Antibody Fv variants against a bacterial KTSC domain-containing protein

The target was a bacterial KTSC domain-containing protein: MEQYANLNGHSGVMRYEISEDAIEIIFNDRSTYLYNAEKPGVKAVAEMQRLARIGMGLETYIQRHVRSDYFRKIR

The starting Fv, numbered sequentially along each chain, was: VH: QVQLVQSGAEVKKPGASVKVSCKASGYIFTNFGFHWVRQAPGQGLEWMGRISIRSGDTKYAPRLQDRVTMTRDTSTSTVYMELSSLRSEDTAVYYCARYMNKSLGYWGQGTTVTVSS VL: DVVMTQSPLSLPVTLGQPASISCKSSQSLLYKDEIYLLNWFQQRPGQSPRRLIYWASLRDSGVPDRFSGSGSGTDFTLKISRVEAEDVGVYYCMQSLQAPYTFGQGTRLEIK

Structure prediction before any mutation:
């Protein structure tokens, strides 16, 4: 797991882990979600991976474009 | 930062084998697969195959399938490409590249293999 | 195998002028959701290939915005809006839709 930089200081995203076609995200409330090529799909996952590495805009992107379209809630 | 560092240049005789290594650092090794691409002197690029690091599954170019083997060692974060029954036309620079988003975004520095009698 | 055809193979360009390279595939490179698995690489003299563009039009990190990719189906274009001296090298398109992945022949860009 890598630490999310949270450059604007207001994101609830804490940590993330990137793989070829997926991203796993841990939020401040310790909830954990897996996003992959099935849900929300390859285009959304690629953008989420990019924003995660940048360290800002990830949660806003999820709220606006992904919403509840995760593949699995892990906890 | 992501780094792919390949083994050094090799000189081989026809009929021998060569094993090129690619050591990865700066990321979680098992999360990404690898592809190998070669380039003969003054020529274009030729895809050789791929390996999934997580499963070890491979897919090889049909032209090379009977002579190429790709392996990985997760304990050293290293992928390997072995080419057997070398011929003079196998003289090339061999590149490893990391697979992500159905593309090849990070490339090693290349390994020159020279096959000569 | 998917055949990739580049044109031109040799591209002399005056500094500051635009350049355009065509890549055509023998079959559609459509994956899904209007994603085309067409990649552009730059290879400077003596260096490893560097990815410029993936998914036909997405610029890789650190690639100057004077590089752009476009196209769909079987017909793709790489454009350099204003050629600079460091752009000298060979440019390759590659399809990553299906194995074996295949490259165009390369386009050698030179300053005239």
């Amino acid at each position: 797991m890598e630490q999310y930089a949270n450059l604007n200081g207001h994101s609830g995203v804490m940590r993330y882990e990137i793989s070829e076609d997926a991203i796993e995200i841990i939020f401040n409330d310790r909830s954990t979600y897996l996003y992959n090529a099935e849900k929300p799909g390859v285009k959304a996952v690629a953008e989420m991976q990019r924003l995660a590495r940048i360290g800002m805009g990830l949660e806003t992107y999820i709220q606006r474009h992904v919403r509840s379209d995760y593949f699995r809630k892990i906890r | 930062q992501v780094q792919l560092v390949q083994s050094g240049a090799e000189v081989k005789k026809p009929g021998a084998s060569v094993k090129v290594s690619c050591k990865a650092s700066g990321y979680i090794f098992t999360n990404f697969g690898f592809h190998w691409v070669r380039q003969a002197p003054g020529q274009g690029l030729e895809w050789m195959g791929r390996i999934s690091i997580r499963s070890g599954d491979t897919k090889y170019a049909p032209r090379l399938q009977d002579r190429v083997t790709m392996t990985r060692d997760t304990s050293t974060s290293t992928v390997y490409m072995e080419l057997s029954s070398l011929r003079s036309e196998d003289t090339a620079v061999y590149y490893c590249a990391r697979y992500m988003n159905k593309s090849l975004g990070y490339w090693g520095q290349g390994t020159t293999v020279t096959v000569s009698s | 195998d998917v055949v990739m055809t580049q044109s031109p193979l040799s591209l002399p360009v005056t500094l500051g002028q635009p350049a355009s390279i065509s890549c055509k595939s023998s079959q559609s490179l459509l994956y899904k959701d209007e994603i085309y698995l067409l990649n552009w690489f730059q290879q400077r003299p003596g260096q490893s290939p560097r990815r410029l563009i993936y998914w036909a039009s997405l610029r890789d990190s650190g690639v100057p915005d004077r590089f752009s990719g476009s196209g769909s189906g079987t017909d793709f274009t790489l454009k350099i809006s204003r050629v600079e001296a460091e752009d000298v090298g060979v440019y390759y398109c590659m399809q990553s839709l299906q194995a074996p992945y295949t490259f165009g022949q390369g386009t050698r860009l030179e300053i005239k």

All structures were predicted, and each effect reflects a computed assessment of the interface rather than a measurement.

The first mutant was heavy G33E. The starting Fv could not be placed reliably on the target, so the contacts of heavy Gly33 were unknown. By the model's reckoning, the mutant was a weaker binder than the start. Its placement was also uncertain, leaving the loss unexplained.

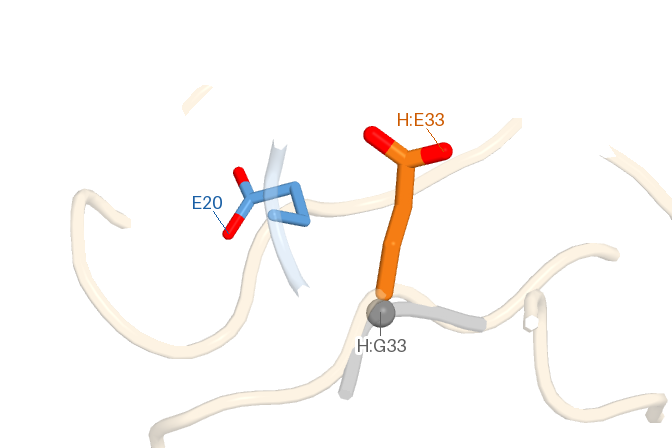
Heavy G33E near target Glu20, with the old binder laid onto the new pose (old residue gray, new orange, target blue). Throughout, dashed lines are the polar contacts of just the one model drawn; the text counts only contacts that most of the models share.

Heavy F32K + light Y31M replaced two aromatic residues whose partners in the starting Fv were unknown. The short version was likely worse binding. No dependable pose emerged, and the effects of the two swaps could not be separated.

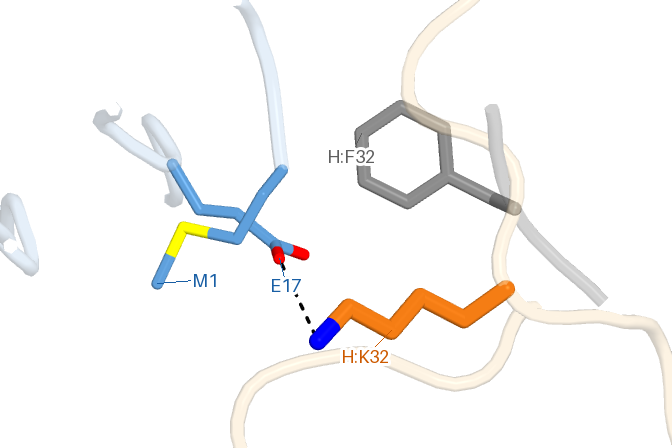
Heavy F32K near target Met1 and Glu17, with the old binder laid onto the new pose.

Heavy I28V + F32G trimmed two CDR-H1 side chains, again with no established contacts. When the pair was modeled, the complex was destabilized. The binding geometry stayed unresolved and offered no explanation.

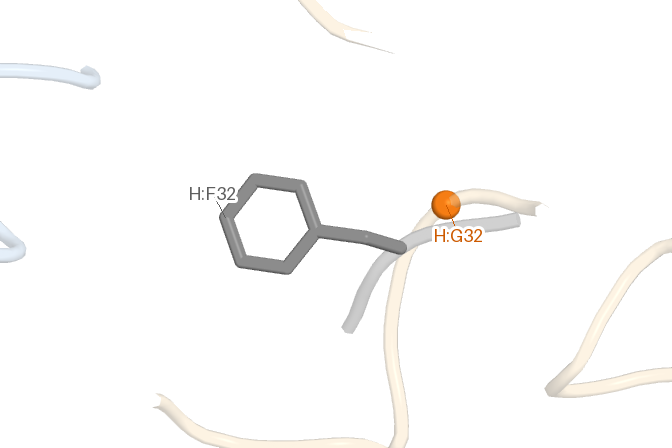
Heavy F32G, with the old binder laid onto the new pose and no target residue close enough to draw.

Heavy N101L put a hydrophobic side chain in place of a CDR-H3 asparagine of unknown contacts. After the swap, predicted affinity was far higher, and this mutant became the incumbent. The Fv now had a defined pose, with heavy Leu101 resting against target Ala46 and forming a backbone-to-backbone hydrogen bond with target Glu20. Leucine probably suited the small nonpolar helix residue better, helping to seat the loop.

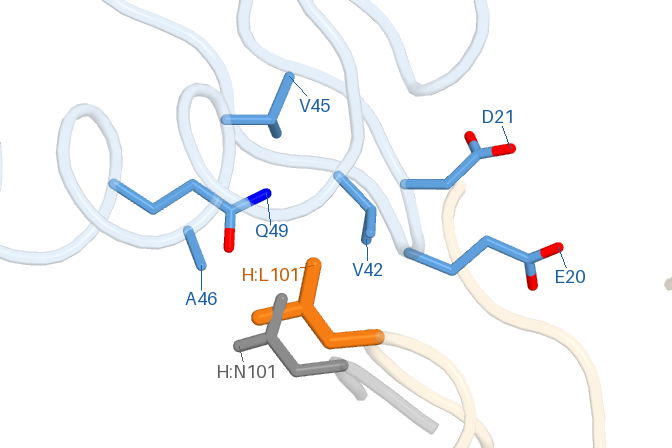
Heavy N101L among target Glu20, Asp21, Val42, Val45, Ala46 and Gln49.

Heavy I28H + N31L altered CDR-H1. Heavy Ile28 had leaned on target Glu17, while heavy Asn31 had hydrogen-bonded to target Glu17 and the backbones of Ile18 and Glu20, and touched Ser19. The model judged the mutant a far weaker binder than the incumbent. Heavy His28 only grazed target Glu2. Heavy Leu31 lay against target Glu17 and Ser19 and kept the Glu20 backbone bond, but lost the other hydrogen bonds. That loss plausibly contributed, though neither swap was tested alone.

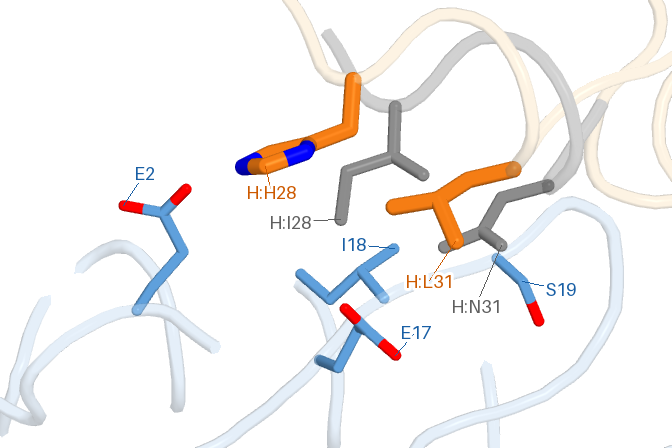
Heavy I28H + N31L with target Glu2, Glu17, Ile18 and Ser19.

Heavy I28H + light W55E changed the isoleucine beside target Glu17 and a CDR-L2 tryptophan covering target Val42, Lys43 and Ala46. In short, binding was likely much worse. The Fv no longer had a reliable placement. Glutamate was presumably a poor substitute for a broad ring on this helix, although the histidine may have shared the blame.

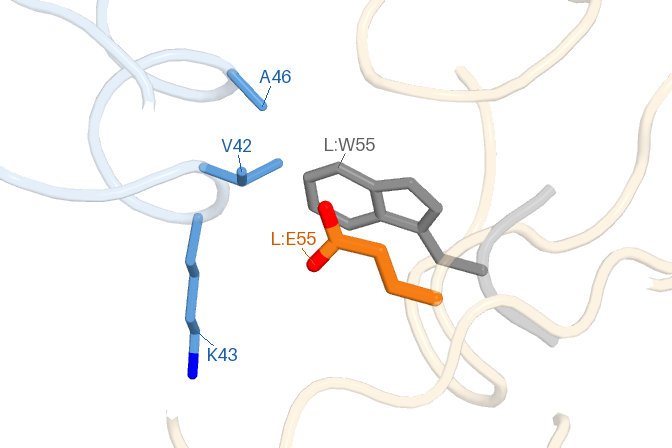
Light W55E with target Val42, Lys43 and Ala46.

Heavy Y99K put a positive charge where tyrosine had packed against target Glu20. Modeling the swap gave a less stable complex. Heavy Lys99 kept that contact and added a salt bridge, and the heavy Leu101 backbone gained a hydrogen bond to target Asp21, but heavy Met100 lost touch with target Glu20. Charge pairing apparently did not repay the loss of the ring.

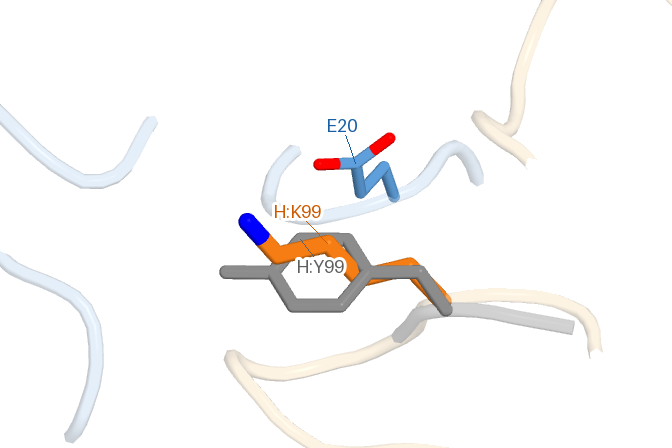
Heavy Y99K beside target Glu20.

Heavy Y99L replaced the same tyrosine against target Glu20 with an aliphatic residue. Afterward, computed affinity was lower than the incumbent's. Leucine still touched the glutamate, which suggested that a flat aromatic shape mattered here beyond simple hydrophobicity.

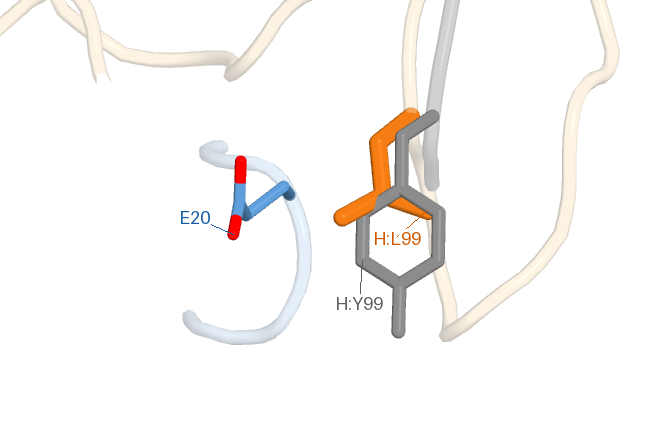
Heavy Y99L beside target Glu20.

Light D33W exchanged a CDR-L1 aspartate that had rested against target Lys43. By the model's estimate, this was a much weaker binder than the incumbent. Its pose was too uncertain to read contacts from, but a bulky indole may have fitted beside the lysine less well than a small acidic group.

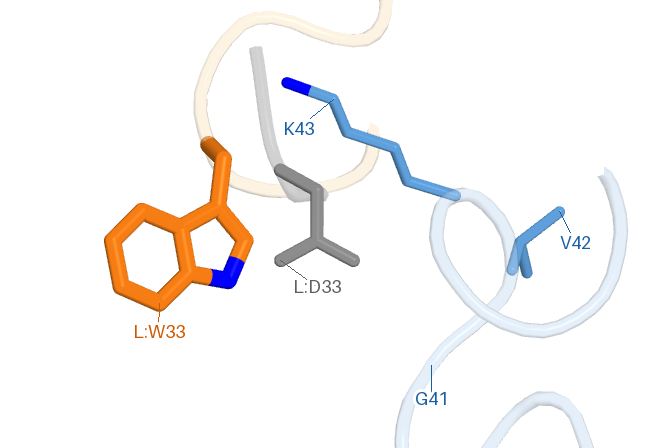
Light D33W with target Gly41, Val42 and Lys43.

Heavy I28T + L101Y changed the isoleucine on target Glu17 and the leucine that joined target Ala46 and the Glu20 backbone. The upshot was likely worse binding. Heavy Thr28 hydrogen-bonded to target Glu17, light Asp33 gained a backbone hydrogen bond to target Lys43, and light Ile35 reached target Val42. However, heavy Tyr101 stayed on target Ala46 without the backbone bond, and heavy Arg98 came close to target Arg53. The lost bond and charge repulsion may have outweighed the gains.

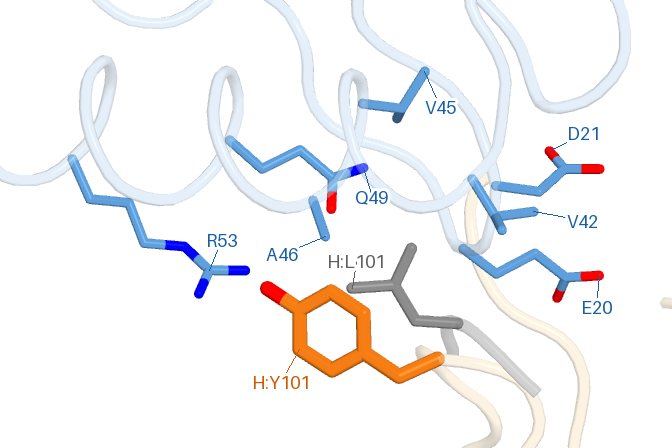
Heavy L101Y among target Glu20, Val42, Ala46, Gln49 and Arg53.

Heavy F34I + K102F changed two residues that had made no consistent target contact. In the model, the complex was stabilized, and both swaps were carried forward. Heavy Phe102 settled against target Val42 and light Asp33 gained a backbone hydrogen bond to target Lys43, while heavy Ile34 found no lasting partner. Covering the hydrophobic valine was a plausible benefit, but an indirect effect of the isoleucine could not be excluded.

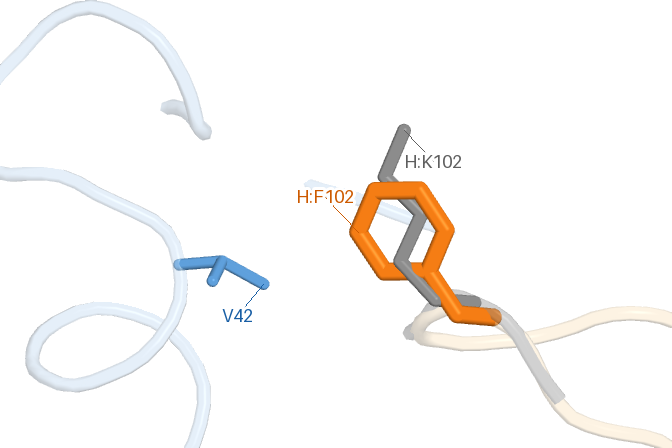
Heavy K102F beside target Val42.

Heavy Y99F + G105D removed the hydroxyl from the ring against target Glu20 and replaced a glycine with no regular target contact. Expected affinity rose, making this mutant the incumbent. Heavy Phe99 still lay on target Glu20, and heavy Asp105 did not steadily engage the target. The result fitted a preference for a ring at heavy position 99, but the contacts did not explain the gain.

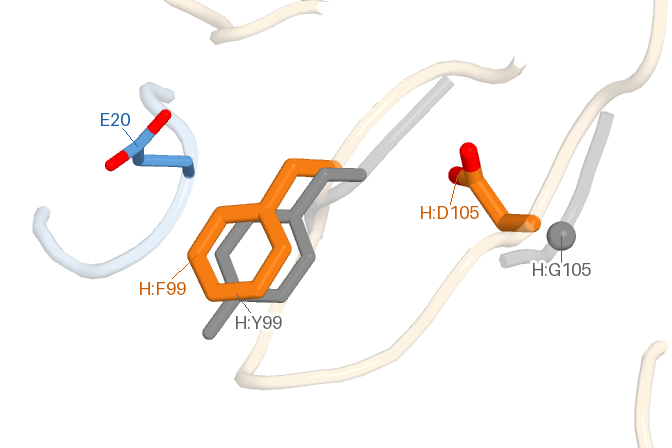
Heavy Y99F + G105D with target Glu20.

Heavy I28T + M100N put polar residues where isoleucine and methionine had touched target Glu17 and Glu20, respectively. The model rated this a weaker binder than the incumbent. Heavy Thr28 hydrogen-bonded to target Glu17. Heavy Asn100 stayed on target Glu20 and hydrogen-bonded to target Gln49, which heavy Leu101 now touched too. Heavy Arg98 again approached target Arg53, and this repulsion, or the cost of stripping water from polar groups, may have offset the new bonds.

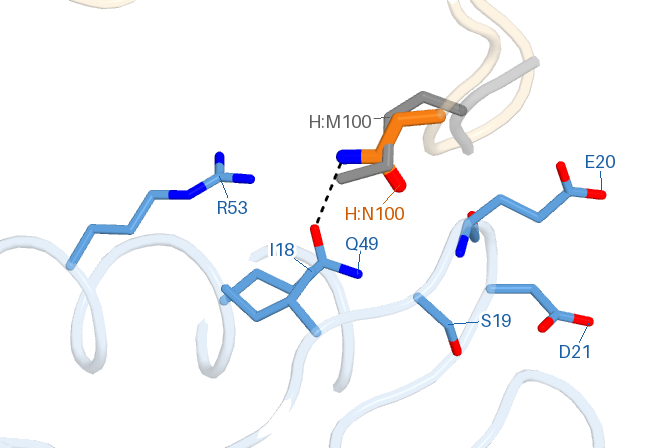
Heavy M100N among target Ser19, Glu20, Asp21, Gln49 and Arg53.

Heavy F99R + L101Y replaced the ring on target Glu20 and the leucine that met target Ala46 and the Glu20 backbone. Put briefly, binding was likely far worse. Heavy Arg99 formed a salt bridge with target Glu20, and heavy Tyr101 touched target Ala46 and hydrogen-bonded to Gln49. Yet the backbone bond disappeared, as did the contact between heavy Met100 and target Glu20. Both losses echoed earlier mutants, suggesting that loop fit mattered more than added polar contacts.

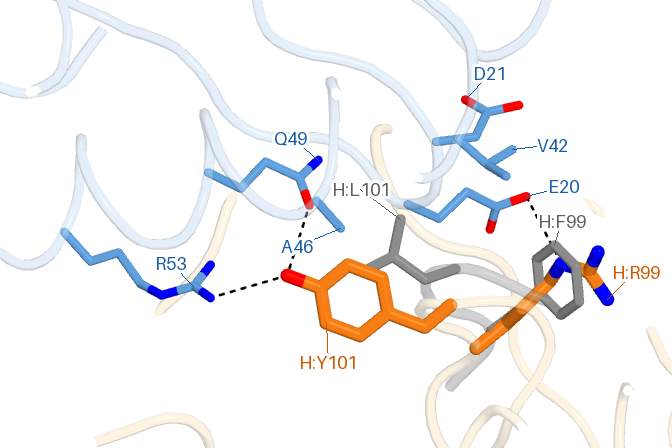
Heavy F99R + L101Y among target Glu20, Val42, Ala46 and Gln49.

Heavy M100G removed a side chain that had lain against target Glu20. Once modeled, the complex was less stable than the incumbent's. The glycine only brushed the glutamate, and heavy Phe99 lost its contact there as well. Methionine therefore seemed both to supply packing and to help position its neighbor.

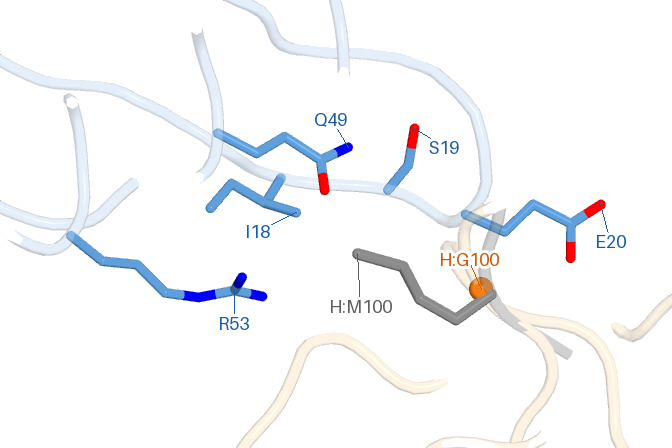
Heavy M100G among target Ile18, Ser19, Glu20, Gln49 and Arg53.

Heavy N31V + light K32I exchanged the asparagine bonded along target Glu17 to Glu20 and a lysine with no persistent target contact. Predicted affinity fell sharply, and no trustworthy pose remained. Valine cannot make the amide's hydrogen bonds, which was a likely cause, though the light swap may also have mattered.

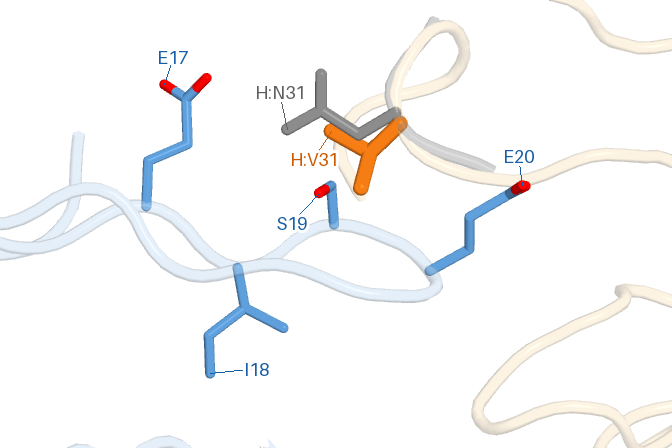
Heavy N31V with target Glu17, Ile18, Ser19 and Glu20, the mutant laid onto the earlier design's pose.

Heavy N31K + F102E placed charges at that same hydrogen-bonding asparagine and at the phenylalanine on target Val42. As the model saw it, the mutant bound far more weakly than the incumbent. It could not be positioned with confidence. Lysine probably failed to reproduce the short amide's bonding geometry, and glutamate would be a poor partner for valine.

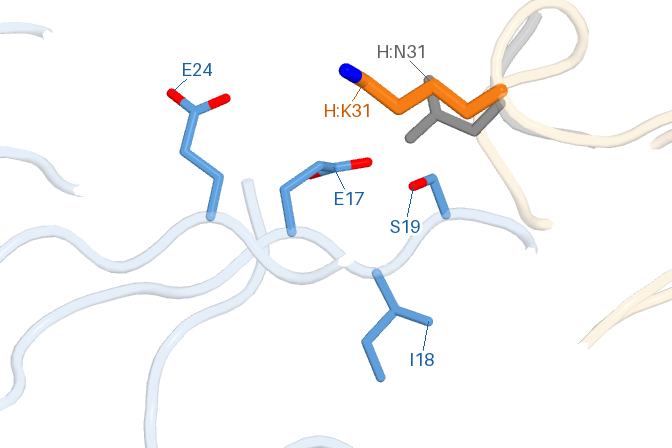
Heavy N31K with target Glu17, Ile18, Ser19 and Glu24.

Heavy G33M added a side chain to a glycine whose backbone had hydrogen-bonded to target Glu20. The short version was likely much worse binding. Heavy Met33 kept the bond and also packed against the glutamate, so the contacts did not account for the drop. Together with heavy G33E, it suggested that this position had little room or needed glycine's backbone freedom.

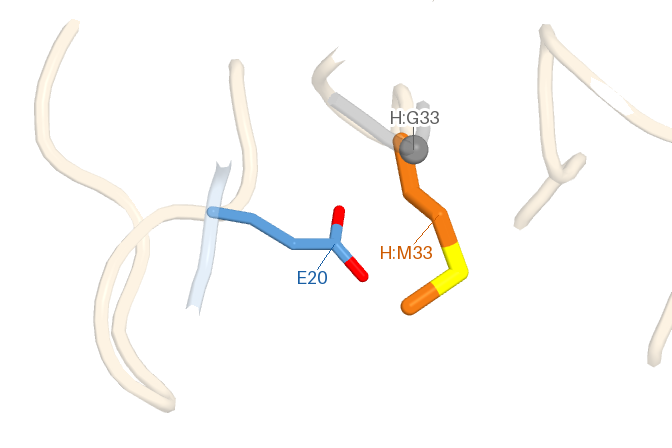
Heavy G33M beside target Glu20.

The best design overall carried heavy F34I + Y99F + N101L + K102F + G105D and was predicted to bind far better than the start, with a confidently modeled interface: VH: QVQLVQSGAEVKKPGASVKVSCKASGYIFTNFGIHWVRQAPGQGLEWMGRISIRSGDTKYAPRLQDRVTMTRDTSTSTVYMELSSLRSEDTAVYYCARFMLFSLDYWGQGTTVTVSS VL: DVVMTQSPLSLPVTLGQPASISCKSSQSLLYKDEIYLLNWFQQRPGQSPRRLIYWASLRDSGVPDRFSGSGSGTDFTLKISRVEAEDVGVYYCMQSLQAPYTFGQGTRLEIK

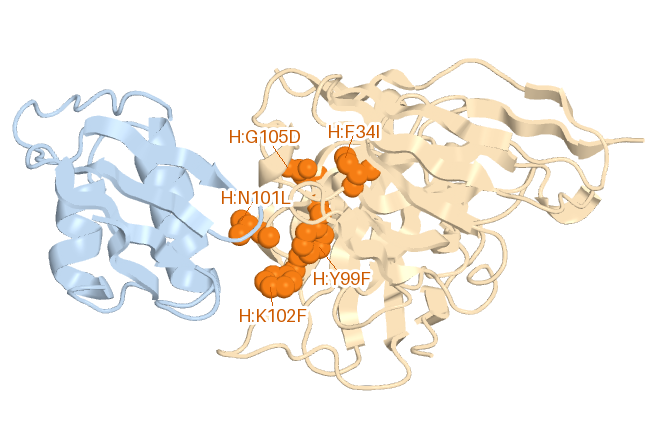
The whole final complex, with the target pale blue, the binder pale orange and side chains that differ from the start as orange spheres.

The predictions favored a binder that held two patches of the target. Along target Glu17 to Glu20, they favored a hydrogen-bonding amide at heavy Asn31, packing from heavy Ile28 and Phe32, and no side chain at heavy Gly33. Target Glu20 was best met by backbone hydrogen bonds from heavy Asn31, Gly33 and Leu101, with the ring of heavy Phe99 and the long nonpolar chain of heavy Met100 alongside. On the target helix bearing Val42, Lys43 and Ala46, they favored hydrophobic cover from heavy Leu101 and Phe102 and light Tyr31, Ile35 and Trp55.

The predictions argued against answering target Glu20 with a positive charge at heavy position 99, enlarging heavy Gly33, stripping heavy Met100 of its side chain, or putting tryptophan in place of light Asp33. On the less direct evidence of paired swaps, they also disfavored replacing heavy Asn31 or light Trp55, and placing tyrosine at heavy position 101. Preserving close packing and backbone hydrogen bonds generally fared better in the models than adding salt bridges or side-chain hydrogen bonds.